The target is the glycine cleavage system H protein.

Target sequence: MKFTEEHEWLRAEDDVIVVGITEHATTQLGDIVFVELPEVGTTVVKDEEIVVIESVKAASDIMAPIDGEIVEVNTALTDNPGLANDDAIGDGWFFKIKPSDPSQMDGLMDEAAYNKLIS

Starting nanobody, numbered sequentially rather than by an antibody scheme: QVQLQESGGGLVQAGGSLRLSCAASGSTSRIYRMGWYRQAPGKQRELLASIISAGRTKYADSVKDRFTISRDNAKNTVYLQINSLKPEDTAVYYCNSRARIEGIHTEEYWGQGTQVTVSS

Here is the predicted structure of the unmutated complex.
């Protein structure tokens, strides 16, 4: 499992990467009340804003962690945004991306490095 | 905090061109997107063009063949070249930026706007 400094987590599943936000991120945001997800088929580049999150406290943009194509989005978050709070690393995932350059994963933090960042 | 200052607006005849500039100051290292919007009297503000730190640009369909966004990172300045101007392009043009402030939080900043008036 890989992580970004922006508190995204990335999990490889076959030829795609599942992306969500960490429990640490959801604690910073508070109760999430709205999620706008990207369209399936969209090609994105690293650091492009692709998800809008609104919480009771604030809004945030979530950036693409790597280059690729959006192949699936978690539509459960549209109906139940709080799922991102309740099961951040499980059913609260945001989107799946097919990487255009899988080696971009090598530049991301492992869990030990991420735990040090947030300690 | 980010502050944005637009310049380059003015009065121009139809068919003419202007180059708008937006200088960013303050905590600019955290900016991940800058863009240009415009608002005509009685209309909603509309996105015209944006550029992210990775360099990808996006344009509204209505302007993509006439407007060009570019950035000078050394000056923290974004430009909008607006060509083949029409009277319907008359509006206040606003610079916008989005930046990270701390943790996962982001914030949006606006300039005060610069008037573009296109005469027939």
């Amino acid at each position: 499992m890989k992580f970004t400094e922006e508190h995204e987590w990335l999990r490889a599943e076959d030829d795609v990467i599942v992306v969500g936000i960490t429990e640490h991120a959801t604690t910073q945001l508070g109760d999430i009340v709205f999620v706008e997800l990207p369209e399936v088929g969209t090609t994105v580049v690293k650091d492009e804003e692709i998800v809008v999150i609104e919480s009771v406290k604030a809004a945030s943009d979530i950036m693409a962690p790597i280059d690729g194509e959006i192949v699936e989005v978690n539509t459960a978050l549209t109906d139940n945004p709080g799922l991102a709070n309740d099961d951040a690393i499980g059913d609260g995932w945001f989107f799946k991306i097919k990487p255009s350059d899988p080696s971009q994963m090598d530049g991301l933090m492992d869990e030990a490095a991420y735990n040090k960042l947030i300690s | 905090q980010v502050q944005l200052q637009e310049s380059g607006g003015g009065l121009v005849q139809a068919g003419g061109s202007l180059r708008l500039s937006c200088a960013a100051s303050g905590s600019t290292s955290r900016i991940y997107r800058m863009g240009w919007y415009r608002q005509a009297p009685g209309k909603q503000r509309e996105l015209l063009a944006s550029i992210i730190s990775a360099g990808r640009t996006k344009y509204a369909d209505s302007v993509k063949d006439r407007f060009t966004i570019s950035r000078d990172n050394a000056k923290n300045t974004v430009y909008l070249q607006i060509n083949s101007l029409k009277p319907e392009d008359t509006a206040v043009y606003y610079c916008n930026s989005r930046a990270r402030i701390e943790g996962i939080h982001t914030e949006e900043y606006w300039g005060q706007g610069t008037q573009v008036t296109v005469s027939s």

All structures and binding outcomes here are computed predictions, and none comes from an experiment.

The first step is T106Y in the nanobody's CDR3, where the threonine hydrogen-bonds to the backbone of target D61. Binding with T106Y is predicted to worsen. No reliable pose emerges, perhaps because a large ring cannot fit where the small hydroxyl-bearing residue sits. The starting design remains the template.

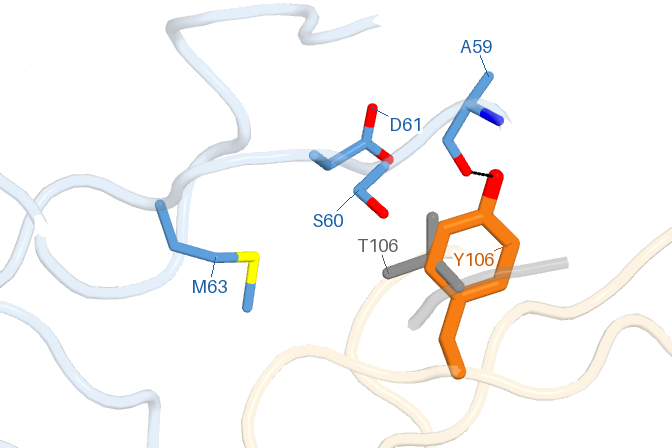
T106Y near target A59, S60, D61 and M63, with the old side chain in gray, the new one in orange and target residues in blue. Throughout, dashed lines are the polar contacts of just the one model drawn; the text counts only contacts that most of the models share.

Next comes H105F, replacing a CDR3 histidine that only grazes target Q28, L29, A58 and S60. The substitution enhances predicted affinity. F105 rests against target Q28, L29 and A58, and the nanobody's I104 gains contact with target A25. A nonpolar ring probably suits this leucine and alanine surface better than a polar one. H105F joins the template.

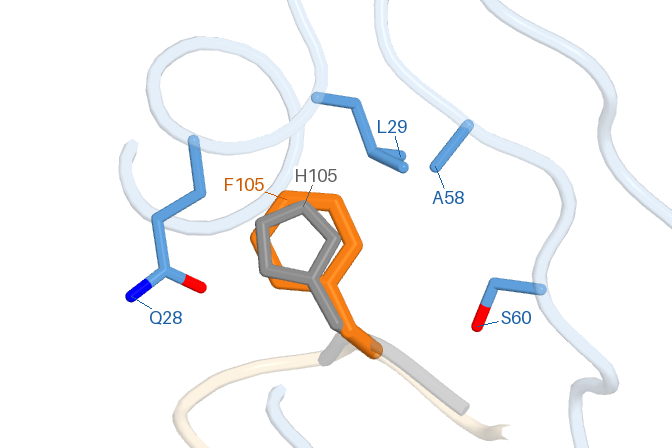
H105F with target Q28, L29, A58 and S60.

R33L/T106I changes a CDR1 arginine that forms a salt bridge with target E49, along with the threonine bonded to target D61. The pair gives a worse predicted binder, with no dependable pose, and is dropped. Both new side chains lack polar groups, so either could be responsible.

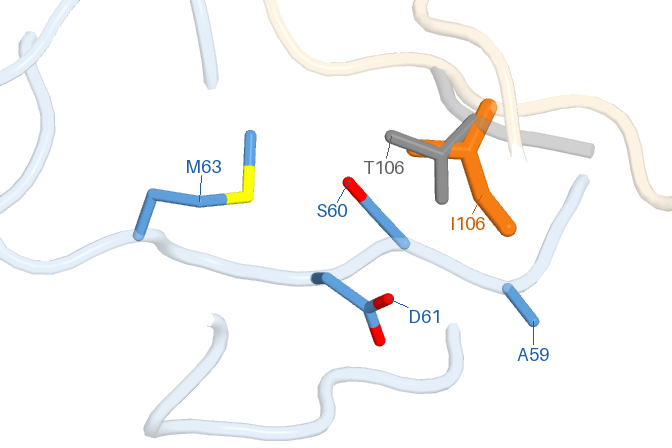
T106I with target A59, S60, D61 and M63.

R98K/I104F alters two CDR3 residues. R98 pairs with target D61, while I104 lies against target I21, A25, L29 and I62 and makes backbone hydrogen bonds to Q28 and S60. Modelled binding improves, and both mutations are kept.

K98 pairs with target E49 instead. F104 contacts target E6, H7, A25, L29, S60 and I62, retaining the backbone bond to S60. In CDR1, R30 gains a salt bridge to target E6, R33 gains one to target E48, and Y32 meets target E49. The nanobody's R100 loses its packing on target E6 and M63 and a salt bridge to D47. Fuller aromatic packing or rearranged charge pairs could explain the gain, but neither mutation is tested alone.

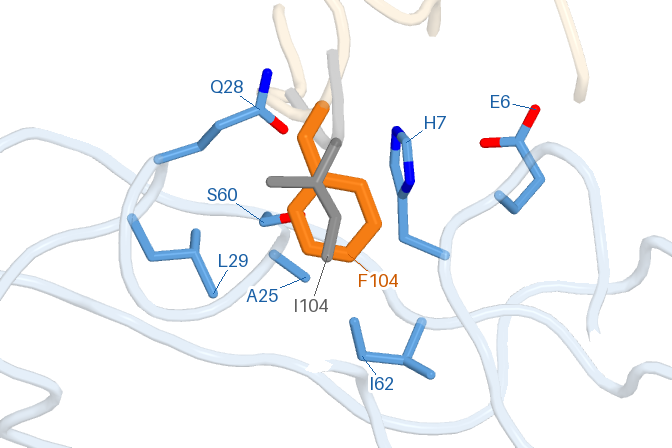
I104F with target E6, H7, A25, Q28, L29, S60 and I62.

Y32F removes the hydroxyl from a CDR1 tyrosine that lies against target E49, D61 and M63 and hydrogen-bonds to D61. The substitution is about neutral for predicted affinity. F32 keeps target E49 and M63. In CDR3, T106 gains a hydrogen bond to target D61, possibly compensating for the lost one, while F104 loses target I62. The template keeps Y32.

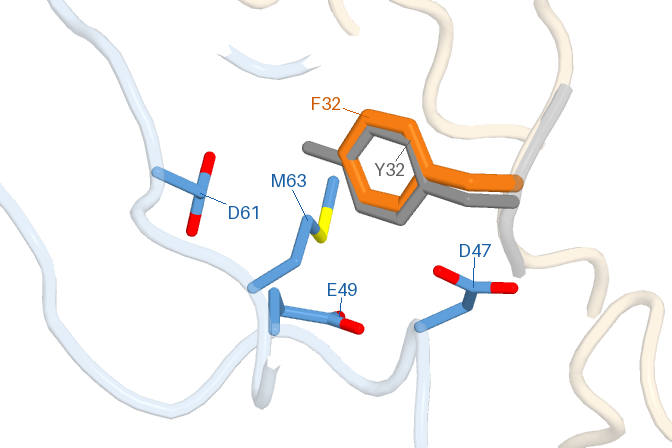
Y32F with target D47, E49, D61 and M63.

K58Y replaces a CDR2 lysine that forms a salt bridge with target E48. The result is a worse binder in the prediction. Y58 finds no lasting contact, and the nanobody's R33 also loses its bridge to E48. A neutral ring apparently cannot stand in for positive charge beside this glutamate, and K58 stays.

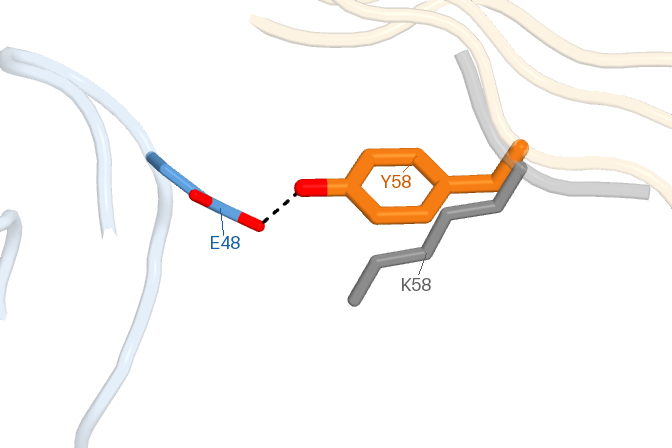
K58Y with target E48.

K98R/T106I restores the original arginine in place of the lysine paired with target E49, and replaces the threonine again. In this template, T106 lies along target S60 and D61, bonds to the D61 backbone and makes a backbone-to-backbone hydrogen bond with target A59. Predicted binding worsens sharply, no reliable pose is found, and the pair is discarded. Earlier templates accommodate R98, so suspicion falls on T106I, although this step does not isolate it.

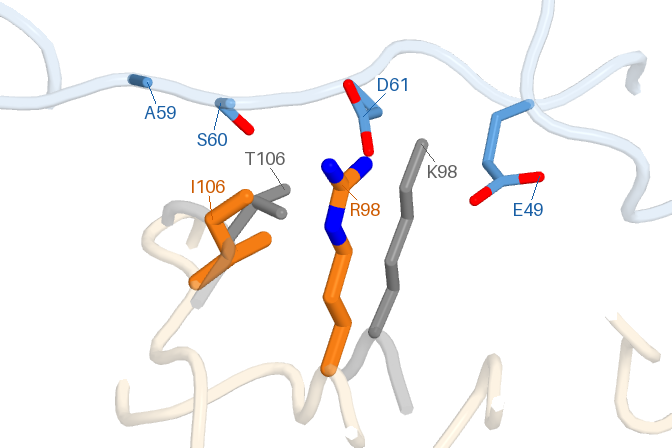
K98R/T106I with target E49, A59, S60 and D61.

T106K puts a long, positive side chain in place of that threonine beside target A59, S60 and D61. The substitution greatly reduces computed affinity and is not kept. K106 touches target D61 but forms no salt bridge, and the threonine's hydrogen bonds disappear. The nanobody's F104 trades target E6 for I21 and I53, and F105 gains target Q28, while Y32 loses packing on target D61 and R33 loses its bridge to target E48. The longer residue seems to unseat the loop despite its complementary charge.

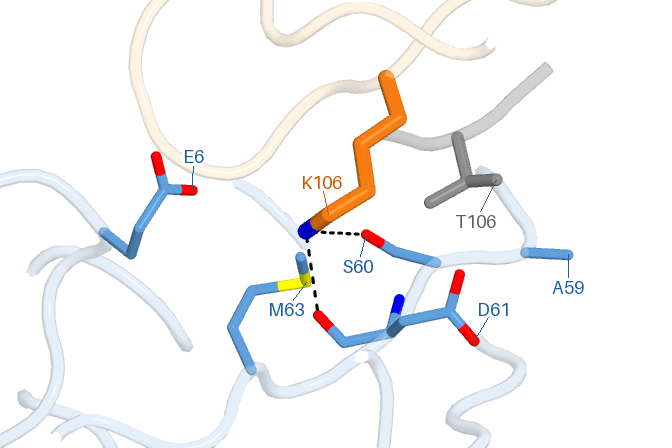
T106K with target E6, A59, S60, D61 and M63.

T106Y returns on the current template, replacing the threonine bonded to target A59 and D61. It makes a much worse predicted binder, and T106 stays. Y106 rests on target A59, S60 and D61 without those hydrogen bonds, and the nanobody's F104 loses packing on target E6, S60 and I62. Covering the same residues appears insufficient: this site probably needs a small side chain that can bond to the target's backbone.

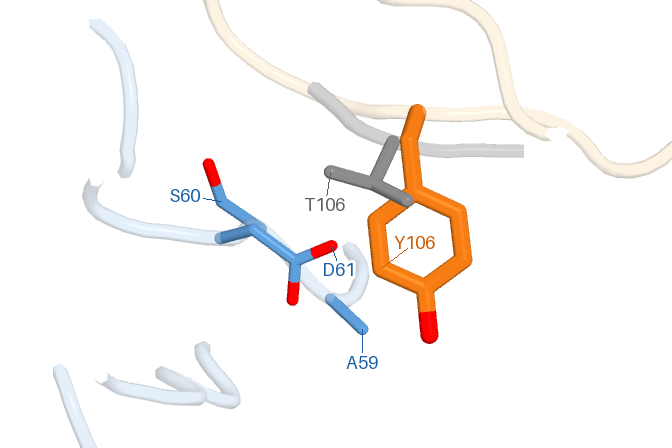
T106Y with target A59, S60 and D61.

Y32V shrinks the CDR1 residue that touches target E49, D61 and M63. Binding is expected to worsen greatly, and with no credible pose the mutation is set aside. Since phenylalanine is tolerated here, the likely problem is loss of the ring rather than the hydroxyl.

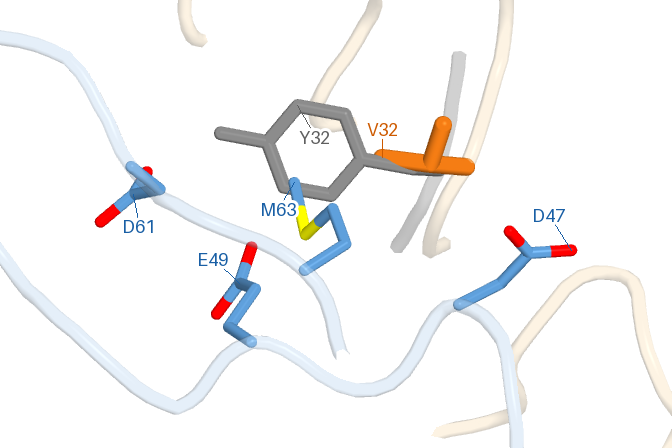
Y32V with target D47, E49, D61 and M63.

R100D reverses the charge of a CDR3 arginine that pairs with target E6 and hydrogen-bonds to target S60 and the D61 backbone. The substitution sharply reduces predicted affinity and yields no reliable pose. Aspartate cannot donate those bonds and would probably be repelled by the target's nearby acids. The template retains R100.

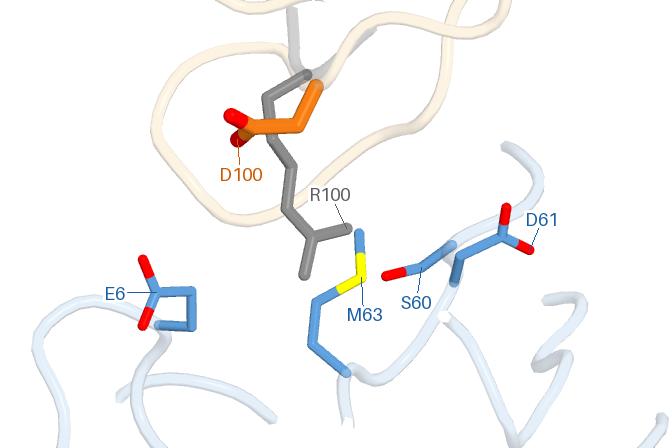
R100D with target E6, S60, D61 and M63.

Y32H/F104G changes the tyrosine against target E49, D61 and M63 and the phenylalanine against target E6, H7, A25, L29, S60 and I62. The pair is a far worse binder in the model, lacks a dependable pose and is dropped. Glycine removes a large packing surface and may loosen CDR3, but its effect cannot be separated from that of the smaller, polar histidine ring.

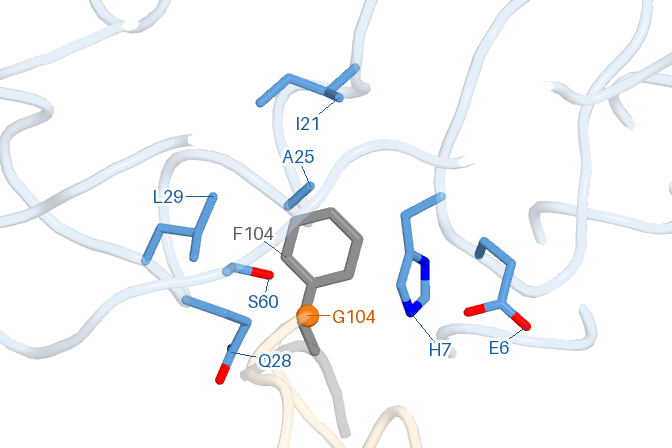
F104G with target E6, H7, I21, A25, Q28, L29 and S60.

F104Q/F105L replaces that same phenylalanine and its neighbor, which lies against target L29, K57 and A58. Predicted binding worsens greatly. Q104 still contacts target H7, A25 and L29, keeps the backbone bond to S60 and adds a hydrogen bond to the E6 backbone. L105 only brushes target L29, A58, A59 and S60. The new bond seemingly cannot make up for lost aromatic packing, though each mutation's share is unknown. Both phenylalanines stay.

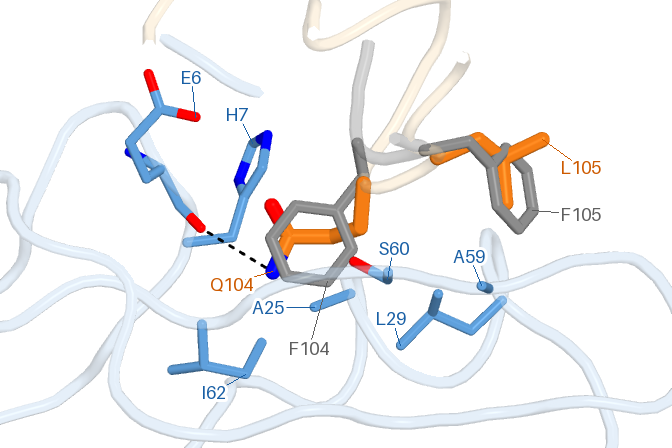
F104Q/F105L with target E6, H7, A25, L29, A59, S60 and I62.

R100Y puts a neutral ring in place of the arginine linking target E6, S60 and D61. The substitution greatly lowers computed affinity, leaves no credible pose and is not adopted. Avoiding a negative charge is apparently not enough, and a hydroxyl is a poor replacement for arginine's charged, hydrogen-bond-donating tip.

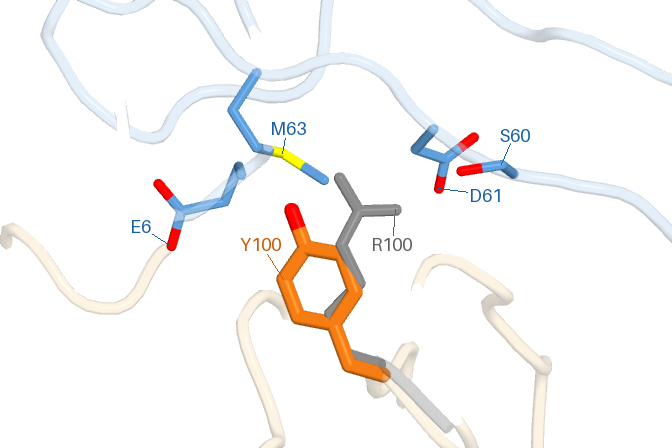
R100Y with target E6, S60, D61 and M63.

G103D adds an acidic side chain at a CDR3 glycine that has no persistent target contact. It gives a better predicted binder and enters the template. D103 only grazes target H7, while the nanobody's F104 gains the target's helical H24 and Q28 and loses packing on E6, S60 and I62. The aspartate's own contact hardly explains the gain, which may instead come from a change in loop shape or flexibility.

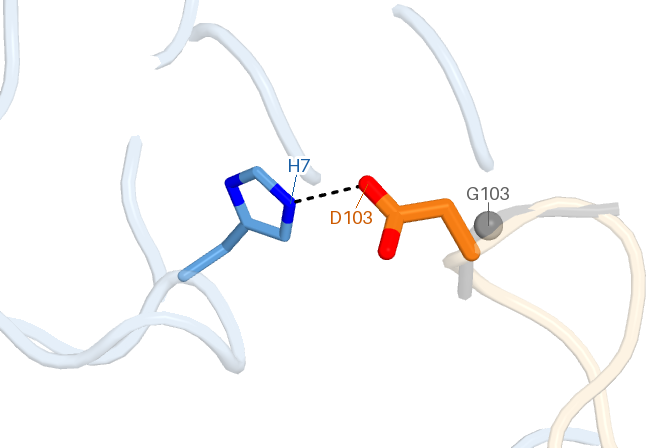
G103D with target H7.

R100I places a branched hydrocarbon where the arginine bonds to target E6, S60 and D61. Modelled binding worsens sharply, with no reliable pose, so R100 stays. Acidic, aromatic and aliphatic replacements all fare badly, suggesting that the site depends on arginine's reach, charge and hydrogen bonding.

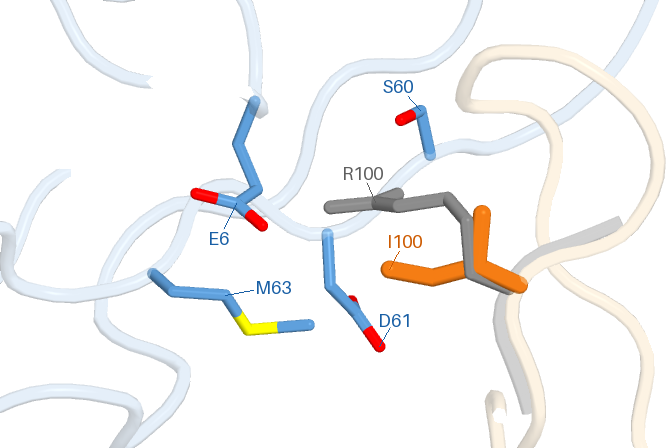
R100I with target E6, S60, D61 and M63.

Y32F is tried on the template carrying D103, where the tyrosine still contacts target E49, D61 and M63 and hydrogen-bonds to D61. This time the substitution enhances predicted affinity and is kept. As before, F32 rests on target E49 and M63, and the nanobody's T106 gains a hydrogen bond to target D61. F104 loses nothing now, having already left target I62. The outcome may depend on G103D, but the contacts do not clearly explain why.

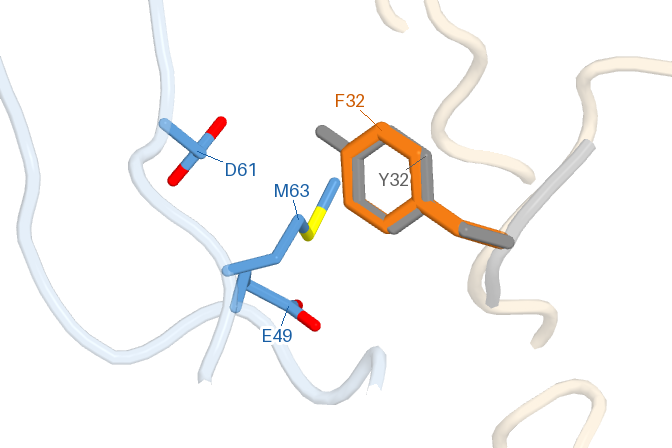
Y32F with target E49, D61 and M63.

The best design carries Y32F/R98K/G103D/I104F/H105F. It is predicted to bind far better than the starting nanobody, and its interface is modelled with confidence.

Final sequence: QVQLQESGGGLVQAGGSLRLSCAASGSTSRIFRMGWYRQAPGKQRELLASIISAGRTKYADSVKDRFTISRDNAKNTVYLQINSLKPEDTAVYYCNSKARIEDFFTEEYWGQGTQVTVSS

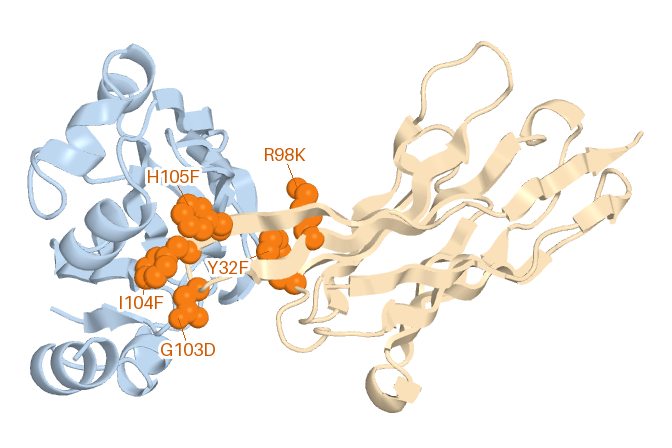
The final complex, with the target in pale blue, the nanobody in pale orange and side chains that differ from the start as orange spheres.

The predictions favor a binder that meets this target's acidic residues with positive charge. Nanobody R33, R56 and K58 pair with target E48, R33 and K98 with target E49, and R30 and R100 with target E6. Single mutations support R100 most strongly, and also K58, while the case for the others rests mainly on their contacts.

They also favor aromatic packing, with F104 against target H7 and the H24 to L29 helical stretch, F105 against target L29, K57 and A58, and F32 against target E49 and M63. Nanobody position 106 does best as a small, hydrogen-bonding threonine along target A59 to D61, and position 103 prefers aspartate to glycine despite little direct contact. The changes to avoid, by these predictions, are removing the charge at 58 or 100, enlarging 106 or making it nonpolar, shrinking 32 to valine, and giving up both rings at 104 and 105.